Scientist: The target is a toxin co-regulated pilus biosynthesis protein Q C-terminal domain-containing protein from Gammaproteobacteria, with this sequence: MNRSVALGLTLIGVLCGANTAMAVQDSAQAAELESVRQELIDAKAAIEEARQIAEQIVLDAQKQANQINQSSVVNDSPVDLSPIEIQRGQVAVEIAAGTVEEIATAIMPNDWRIMVDVNNKEILQKRFQYVSTKSRDQALRDLLSPIGLKHQYFFDLKDEQGTKKPLLVISQR

The starting design is a 66-residue minibinder: SDRDFDLGRELLSKIRPFLNEEDKQEYYRLIYSNYEEFKKLMEELSKKYGDEVEEAFLEYEILRNQ

In silico complex, binder last:
Amino acid sequence: MNRSVALGLTLIGVLCGANTAMAVQDSAQAAELESVRQELIDAKAAIEEARQIAEQIVLDAQKQANQINQSSVVNDSPVDLSPIEIQRGQVAVEIAAGTVEEIATAIMPNDWRIMVDVNNKEILQKRFQYVSTKSRDQALRDLLSPIGLKHQYFFDLKDEQGTKKPLLVISQR
Amino acid sequence: SDRDFDLGRELLSKIRPFLNEEDKQEYYRLIYSNYEEFKKLMEELSKKYGDEVEEAFLEYEILRNQ
Repeated sequence: MNRSVALGLTLIGVLCGANTAMAVQDSAQAAELESVRQELIDAKAAIEEARQIAEQIVLDAQKQANQINQSSVVNDSPVDLSPIEIQRGQVAVEIAAGTVEEIATAIMPNDWRIMVDVNNKEILQKRFQYVSTKSRDQALRDLLSPIGLKHQYFFDLKDEQGTKKPLLVISQR
Repeated sequence: SDRDFDLGRELLSKIRPFLNEEDKQEYYRLIYSNYEEFKKLMEELSKKYGDEVEEAFLEYEILRNQ
């Protein structure tokens, strides 16, 4: 039984059993119950404020991650770029320590999904220093070829809602 | 979502040894784009490659529907 139900039962008992016979103790007990009630209200408000702050921190972190990706990519992804324009488009990427997935995400336009289909978890978790101002396709080759990986593009995919969501797959050579 | 990607990655990791390249290409095309066609693909792959693929897909469906 939660604390709210137990507190409600206690308050009913106090109102029914003690109101007329214990005026002095009733006043002291009422002050203590009100103090406890106020402490619970304050605690609930503090918890709700902390939850809202945590939610805002998550939203700000997501916004900052999006902004970092945009600042790391000189060339934004216009809506109607052809496959060749995406592949040959130059992108500026500078990452001090990133996984293959993080670096590939920074190379690709924001609307691209990245799937890393590699069995070797050590490769997936390893972090690399990466700097490139080359085309996207060359940047991906430079990242992946030395570690025995390849990439392929799926330009015309959509998600379940019909929104354009192209996919990059990274896999073993 | 990240969970959907993780489930698809786990399913593929279990069935990858059985798939040829053409099967993998259809897998990639369908798993995040069209569940009904993906389900048909997985039924075909289960018939083609047998119980290990069928069991992996069943596990995927159970987890996906949670």

How does it sit on the target?

Colleague: Its first two helices lie against the target's strands and nearby loops. From helix 1, Phe5 rests on the target's Arg113 and Ile114, Leu12 meets Asp117, and Arg16 forms a salt bridge with Asp117 and a hydrogen bond with Asn119.

From helix 2, Tyr28 covers the target's Met115, Phe154 and Val169 and hydrogen-bonds to Asp117. Arg29 leans on Phe154, while Tyr32 touches Met115 and makes a backbone hydrogen bond to Arg113. Gln25 hydrogen-bonds to Gln152, and Ser33 to the backbone of Lys158. Throughout, residues numbered above 100 are the target's and the rest are the binder's. All the structures and changes in binding are predictions, not measurements.

Scientist: Call the best design so far the template. What does R16Y do to it?

Colleague: It is expected to reduce affinity sharply. Arg16 reaches Asp117 and Asn119, but the tyrosine candidate cannot be placed reliably on the target, so its contacts are unknown. A bulky, rigid ring may fit poorly beside that polar loop.

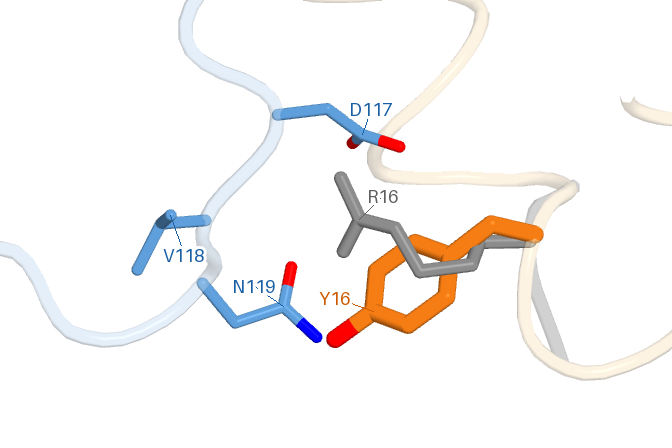
R16Y is overlaid on the template's pose, with the old side chain gray, the new one orange, and target residues Asp117, Val118 and Asn119 blue. Throughout, dashed lines are the polar contacts of just the one model drawn; some don't hold up in repeat predictions, and the text doesn't count them.

Scientist: What about Y32E, in helix 2?

Colleague: This mutation is expected to enhance affinity greatly, and the candidate becomes the template. Glutamate trades tyrosine's Met115 packing and backbone hydrogen bond for a salt bridge with Arg113. The binder's Asp2 now pairs with that arginine too, Ser1 makes a backbone hydrogen bond to it, and Arg9 settles against Met115, although Ser33 loses its bond to Lys158. Negative charge beside Arg113 probably helps both helices gather around it.

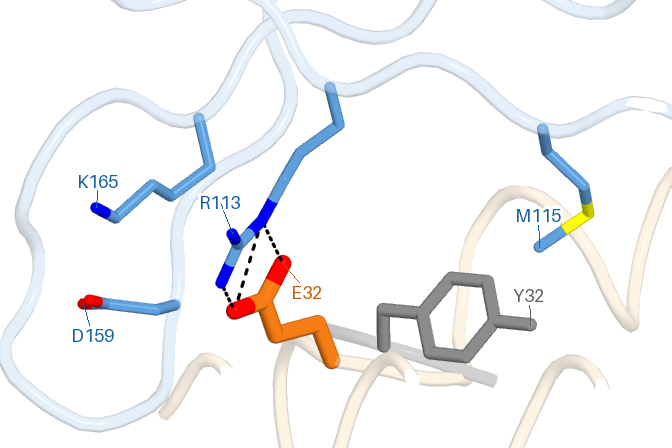
Y32E is shown with the target's Arg113, Met115, Asp159 and Lys165.

Scientist: How does S1H/F5Y fare?

Colleague: A large reduction in affinity is expected. His1 turns to the target's Glu101, giving up Ser1's bond to Arg113. In the template, Phe5 lies across Arg113, Ile114, Met115 and Leu167; Tyr5 keeps only Met115 of these and hydrogen-bonds to the Val116 backbone. Ser33 gains a bond to Arg113, but Asp2's salt bridge goes. The new polar contacts seem a poor exchange, though neither mutation can be blamed alone.

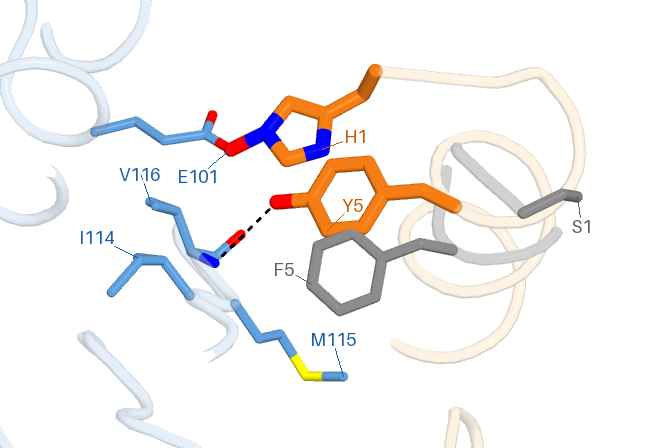
S1H/F5Y appears near the target's Glu101, Ile114, Met115 and Val116, with the old binder overlaid on the new pose.

Scientist: And N34Q, in the loop after helix 2?

Colleague: It is expected to reduce affinity substantially. Asn34 only grazes the target's Glu160, and Gln34 has no lasting contact. Nearby, the template's backbone-to-backbone hydrogen bond between Ser33 and Glu160 disappears, as does Arg29's contact with Leu157. The effect may be indirect, since asparagine adopts turn conformations that glutamine favors less.

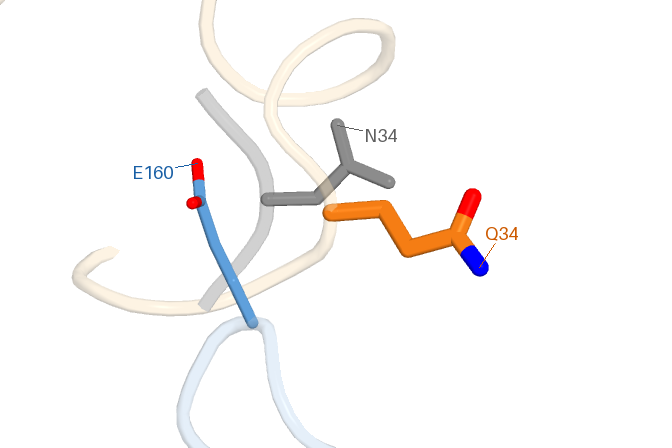
N34Q is shown beside the target's Glu160.

Scientist: What happens with E32F?

Colleague: Affinity is expected to fall, so Glu32 stays. Phenylalanine lies against Arg113 and Met115 and makes a backbone hydrogen bond to Arg113, much as the original tyrosine does. Both salt bridges to Arg113 vanish, along with Ser1's bond and Arg9's packing on Met115. That supports the idea that charge matters more here than aromatic surface.

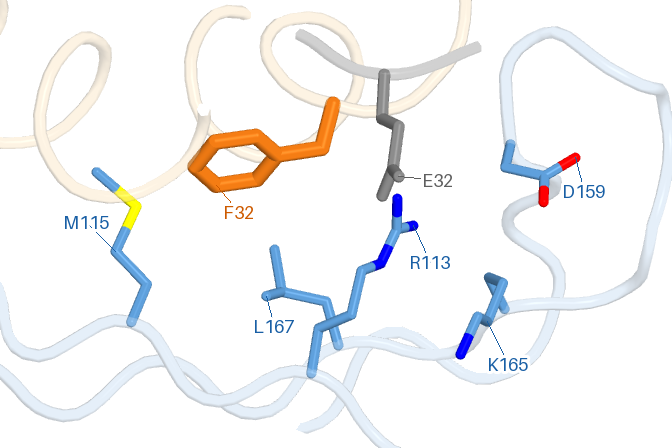
E32F is drawn among the target's Arg113, Met115, Asp159, Lys165 and Leu167.

Scientist: What does F5A/L12Y do in helix 1?

Colleague: The pair is expected to reduce affinity heavily. No dependable binding arrangement emerges. Alanine removes the ring that spans Arg113, Ile114, Met115 and Leu167, while tyrosine adds bulk where Leu12 meets Met115 and Asp117. Lost packing, crowding or both could be responsible.

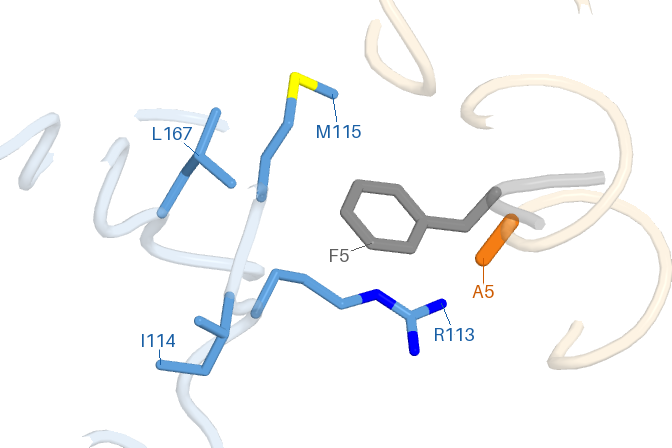
F5A is overlaid on the template's pose by the target's Arg113, Ile114, Met115 and Leu167.

Scientist: And F5H alone?

Colleague: Much lower affinity is expected. Histidine merely brushes Glu101, Ile114 and Met115, and the binder also loses Ser1's bond to Arg113 and Arg9's contact with Met115. A smaller, more polar ring apparently cannot cover this largely hydrophobic patch as phenylalanine does.

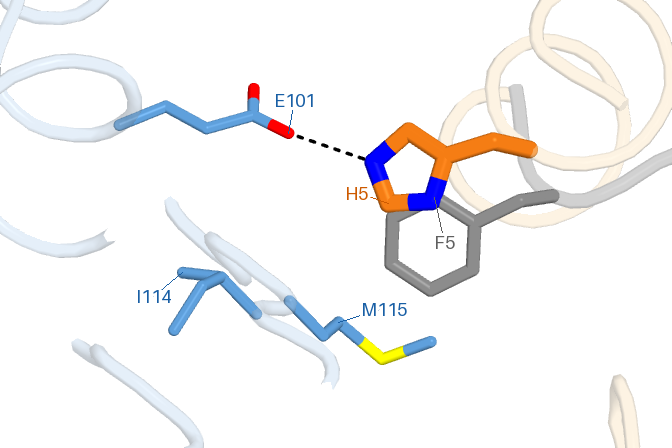
F5H is shown with the target's Glu101, Ile114 and Met115, with the old binder overlaid on the new pose.

Scientist: How about R29V, in helix 2?

Colleague: It is expected to leave affinity about the same, and the template keeps Arg29. Valine rests against Phe154 and Leu157 just as arginine does. This suggests that the position contributes nonpolar contact and has little need for positive charge.

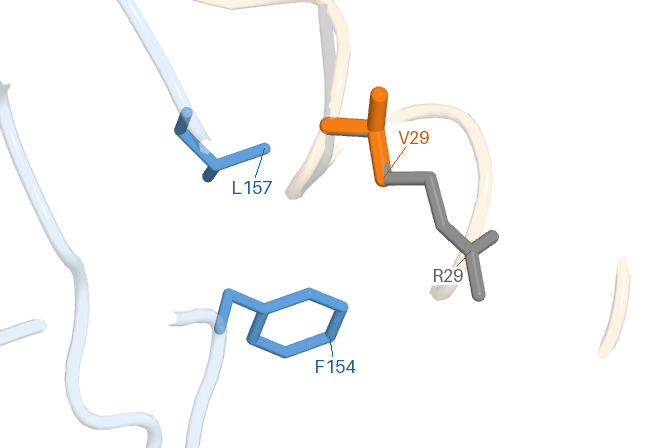
R29V appears beside the target's Phe154 and Leu157.

Scientist: What comes of F5W?

Colleague: Little change in affinity is expected, so Phe5 stays. Tryptophan still covers Arg113, Met115 and Leu167, though the Ile114 contact and Arg9's packing on Met115 drop away. Another large hydrophobic ring seems able to do much the same job.

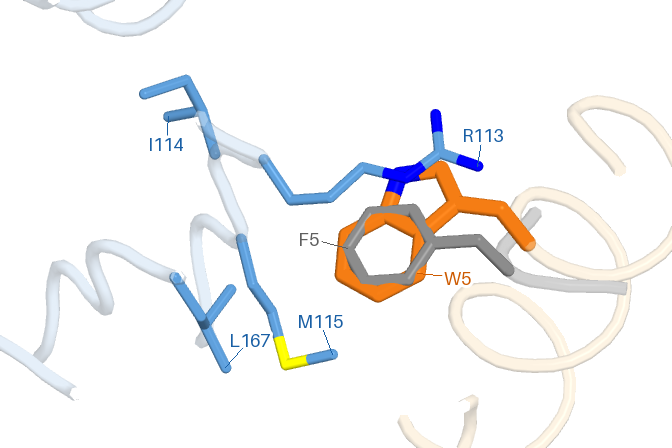
F5W is drawn with the target's Arg113, Ile114, Met115 and Leu167.

Scientist: And F5Q?

Colleague: That candidate is expected to lose a great deal of affinity. Glutamine only skims Arg113. Ser1 and Asp2 let go of that arginine and Arg9 leaves Met115, while Arg16 gains packing on Asn119. As with histidine, losing the hydrophobic ring appears to loosen neighboring contacts too.

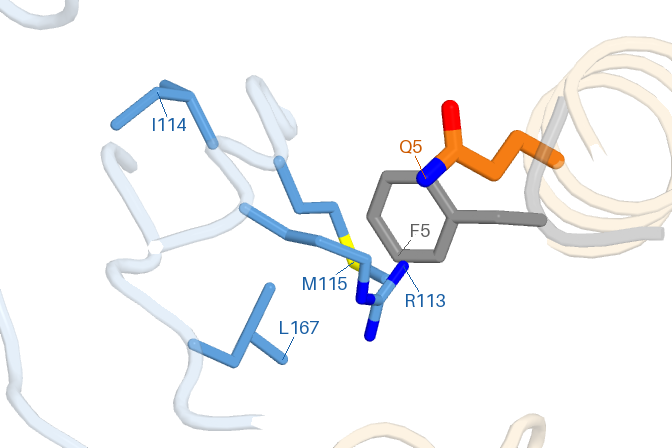
F5Q is shown against the target's Arg113, Ile114, Met115 and Leu167.

Scientist: What is predicted for Y28I?

Colleague: It is expected to reduce affinity severely. Tyr28 spans Met115, Phe154 and Val169 and also touches and hydrogen-bonds to Asp117. The isoleucine candidate has no trustworthy placement, but a shorter side chain without a hydroxyl presumably cannot serve both the hydrophobic surface and the aspartate.

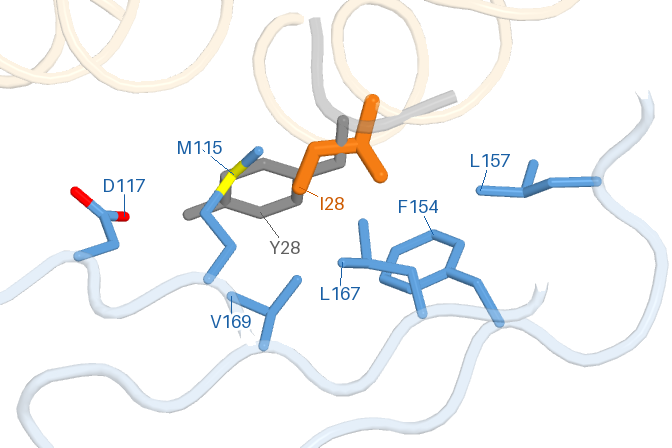
Y28I is overlaid on the template's pose among target residues including Met115, Asp117, Phe154 and Val169.

Scientist: How does S33G compare with the template?

Colleague: Expected affinity is essentially unchanged, and the mutation is not carried forward. Ser33's backbone bond with Glu160 gives way to glancing contacts with Lys158, Asp159 and Glu160, while Glu32 gains packing on Arg113. Either these changes offset each other or that backbone bond matters little by itself.

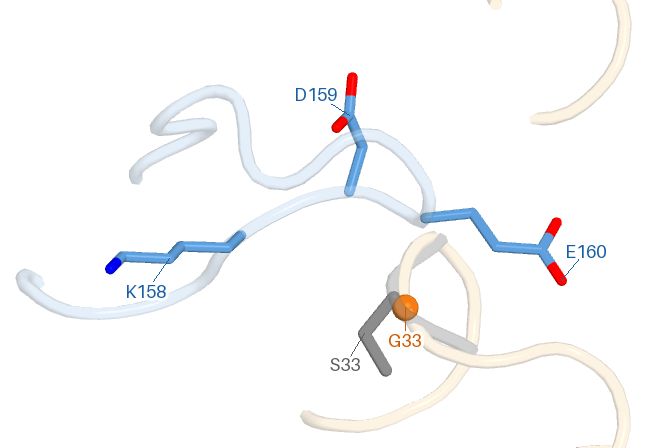
S33G appears beside the target's Lys158, Asp159 and Glu160.

Scientist: What about L12V?

Colleague: A steep drop in affinity is expected. Leucine reaches both Met115 and Asp117, whereas valine touches only Asp117, and Ser1's bond to Arg113 is lost as well. Valine is probably too short to reach the methionine, and its branching near the backbone also suits a helix less.

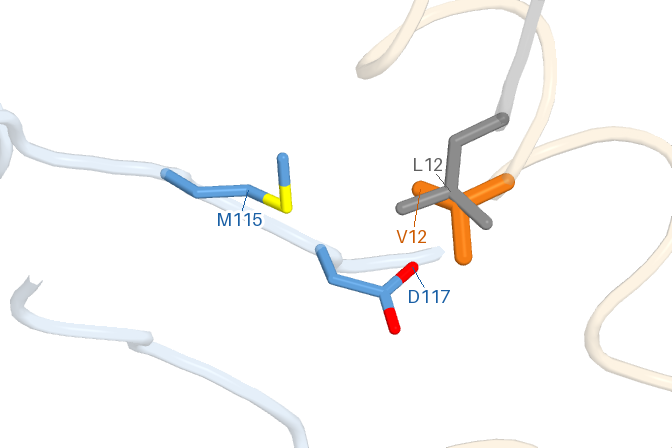
L12V is shown with the target's Met115 and Asp117.

Scientist: And I31M/E61Q?

Colleague: Together they are expected to enhance affinity, and both enter the template. In helix 2, Ile31 scarcely reaches the target's Met115, while the longer, flexible Met31 packs against it. Arg29 loses its Leu157 contact. Position 61, in helix 4, has no persistent target contact before or after. The new packing is a plausible explanation, but no candidate separates it from the removal of charge at position 61.

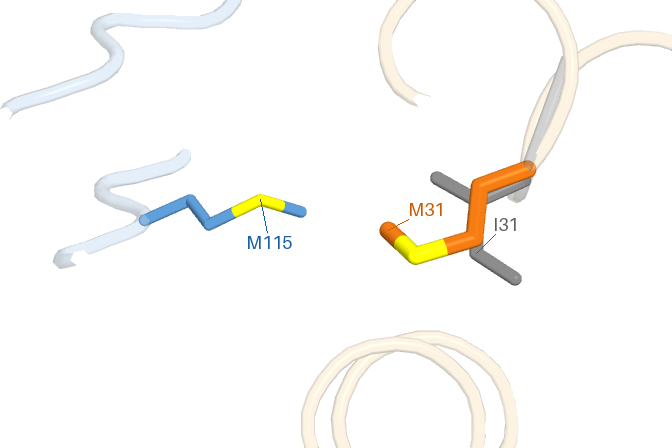
I31M is drawn beside the target's Met115.

Scientist: From there, what does M31Y/E32N do?

Colleague: It is expected to reduce affinity by a wide margin. Tyr31 still lies on Met115, but Asn32 offers Arg113 a hydrogen bond in place of the salt bridge, and Ser1's bond goes. A cost from losing the charge would agree with the other candidates at position 32, although the bulkier Tyr31 may contribute.

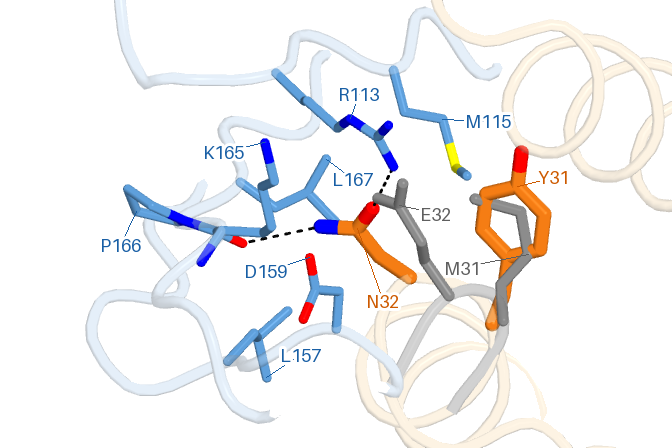
M31Y/E32N is shown among target residues including Arg113, Met115, Leu157 and Leu167.

Scientist: How about D2K, at the start of helix 1?

Colleague: Affinity is expected to be far lower. Asp2 forms a salt bridge with Arg113, whereas lysine hardly touches it and probably suffers from the like charge. Arg16 gains packing on Asn119, which evidently does not compensate.

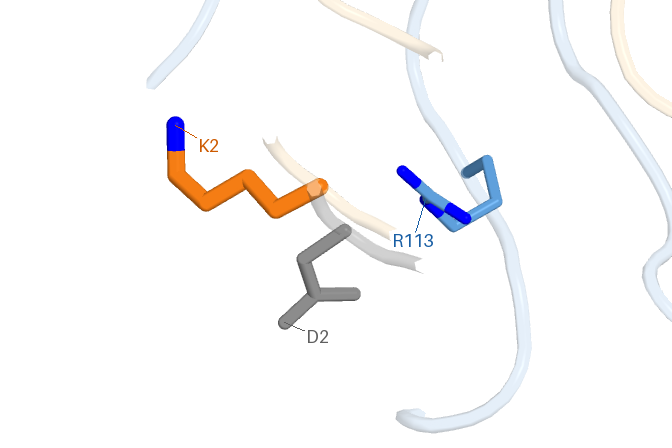
D2K appears next to the target's Arg113.

Scientist: And R16S?

Colleague: This mutation is expected to enhance affinity, and it joins the template. Serine makes a hydrogen bond to Asp117, replacing arginine's salt bridge and packing there and its bond to Asn119. The contacts alone do not explain the gain. A small polar residue may fit beside this loop more easily than a long arginine or a bulky tyrosine.

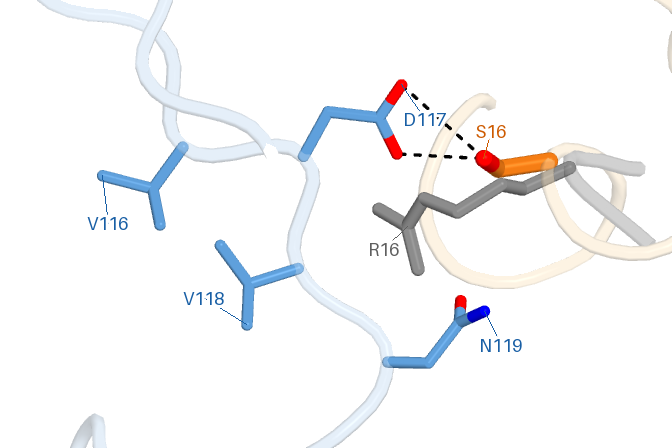
R16S is shown with the target's Val116, Asp117, Val118 and Asn119.

Scientist: Which design is best overall?

Colleague: The one carrying R16S/I31M/Y32E/E61Q. It is expected to have much higher affinity than the starting design, and its interface is predicted with confidence. Its sequence is: SDRDFDLGRELLSKISPFLNEEDKQEYYRLMESNYEEFKKLMEELSKKYGDEVEEAFLEYQILRNQ

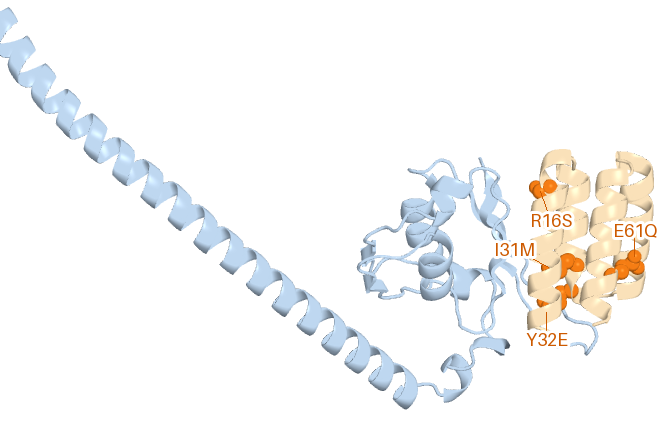
The whole complex shows the target in pale blue and the binder in pale orange, with the R16S/I31M/Y32E/E61Q side chains as orange spheres.

Scientist: So what does this target want from a binder?

Colleague: The predictions favor acidic side chains around the target's Arg113, supplied by binder positions 2 and 32, and hydrophobic cover over Met115 and its neighbors. That cover comes from phenylalanine or tryptophan at 5, leucine at 12 and tyrosine at 28, which also hydrogen-bonds to Asp117. Methionine at 31 may add to it, though its gain appears only together with E61Q. Beside Asp117, they favor a small hydrogen-bonding serine at 16, and in the binder's loop they favor keeping Asn34. Position 29 tolerates valine, and 33 tolerates glycine.

They disfavor a positive charge at 2, an aromatic ring in place of Glu32, polar histidine or glutamine at 5, shorter branched side chains at 12 or 28, and a bulky tyrosine at 16.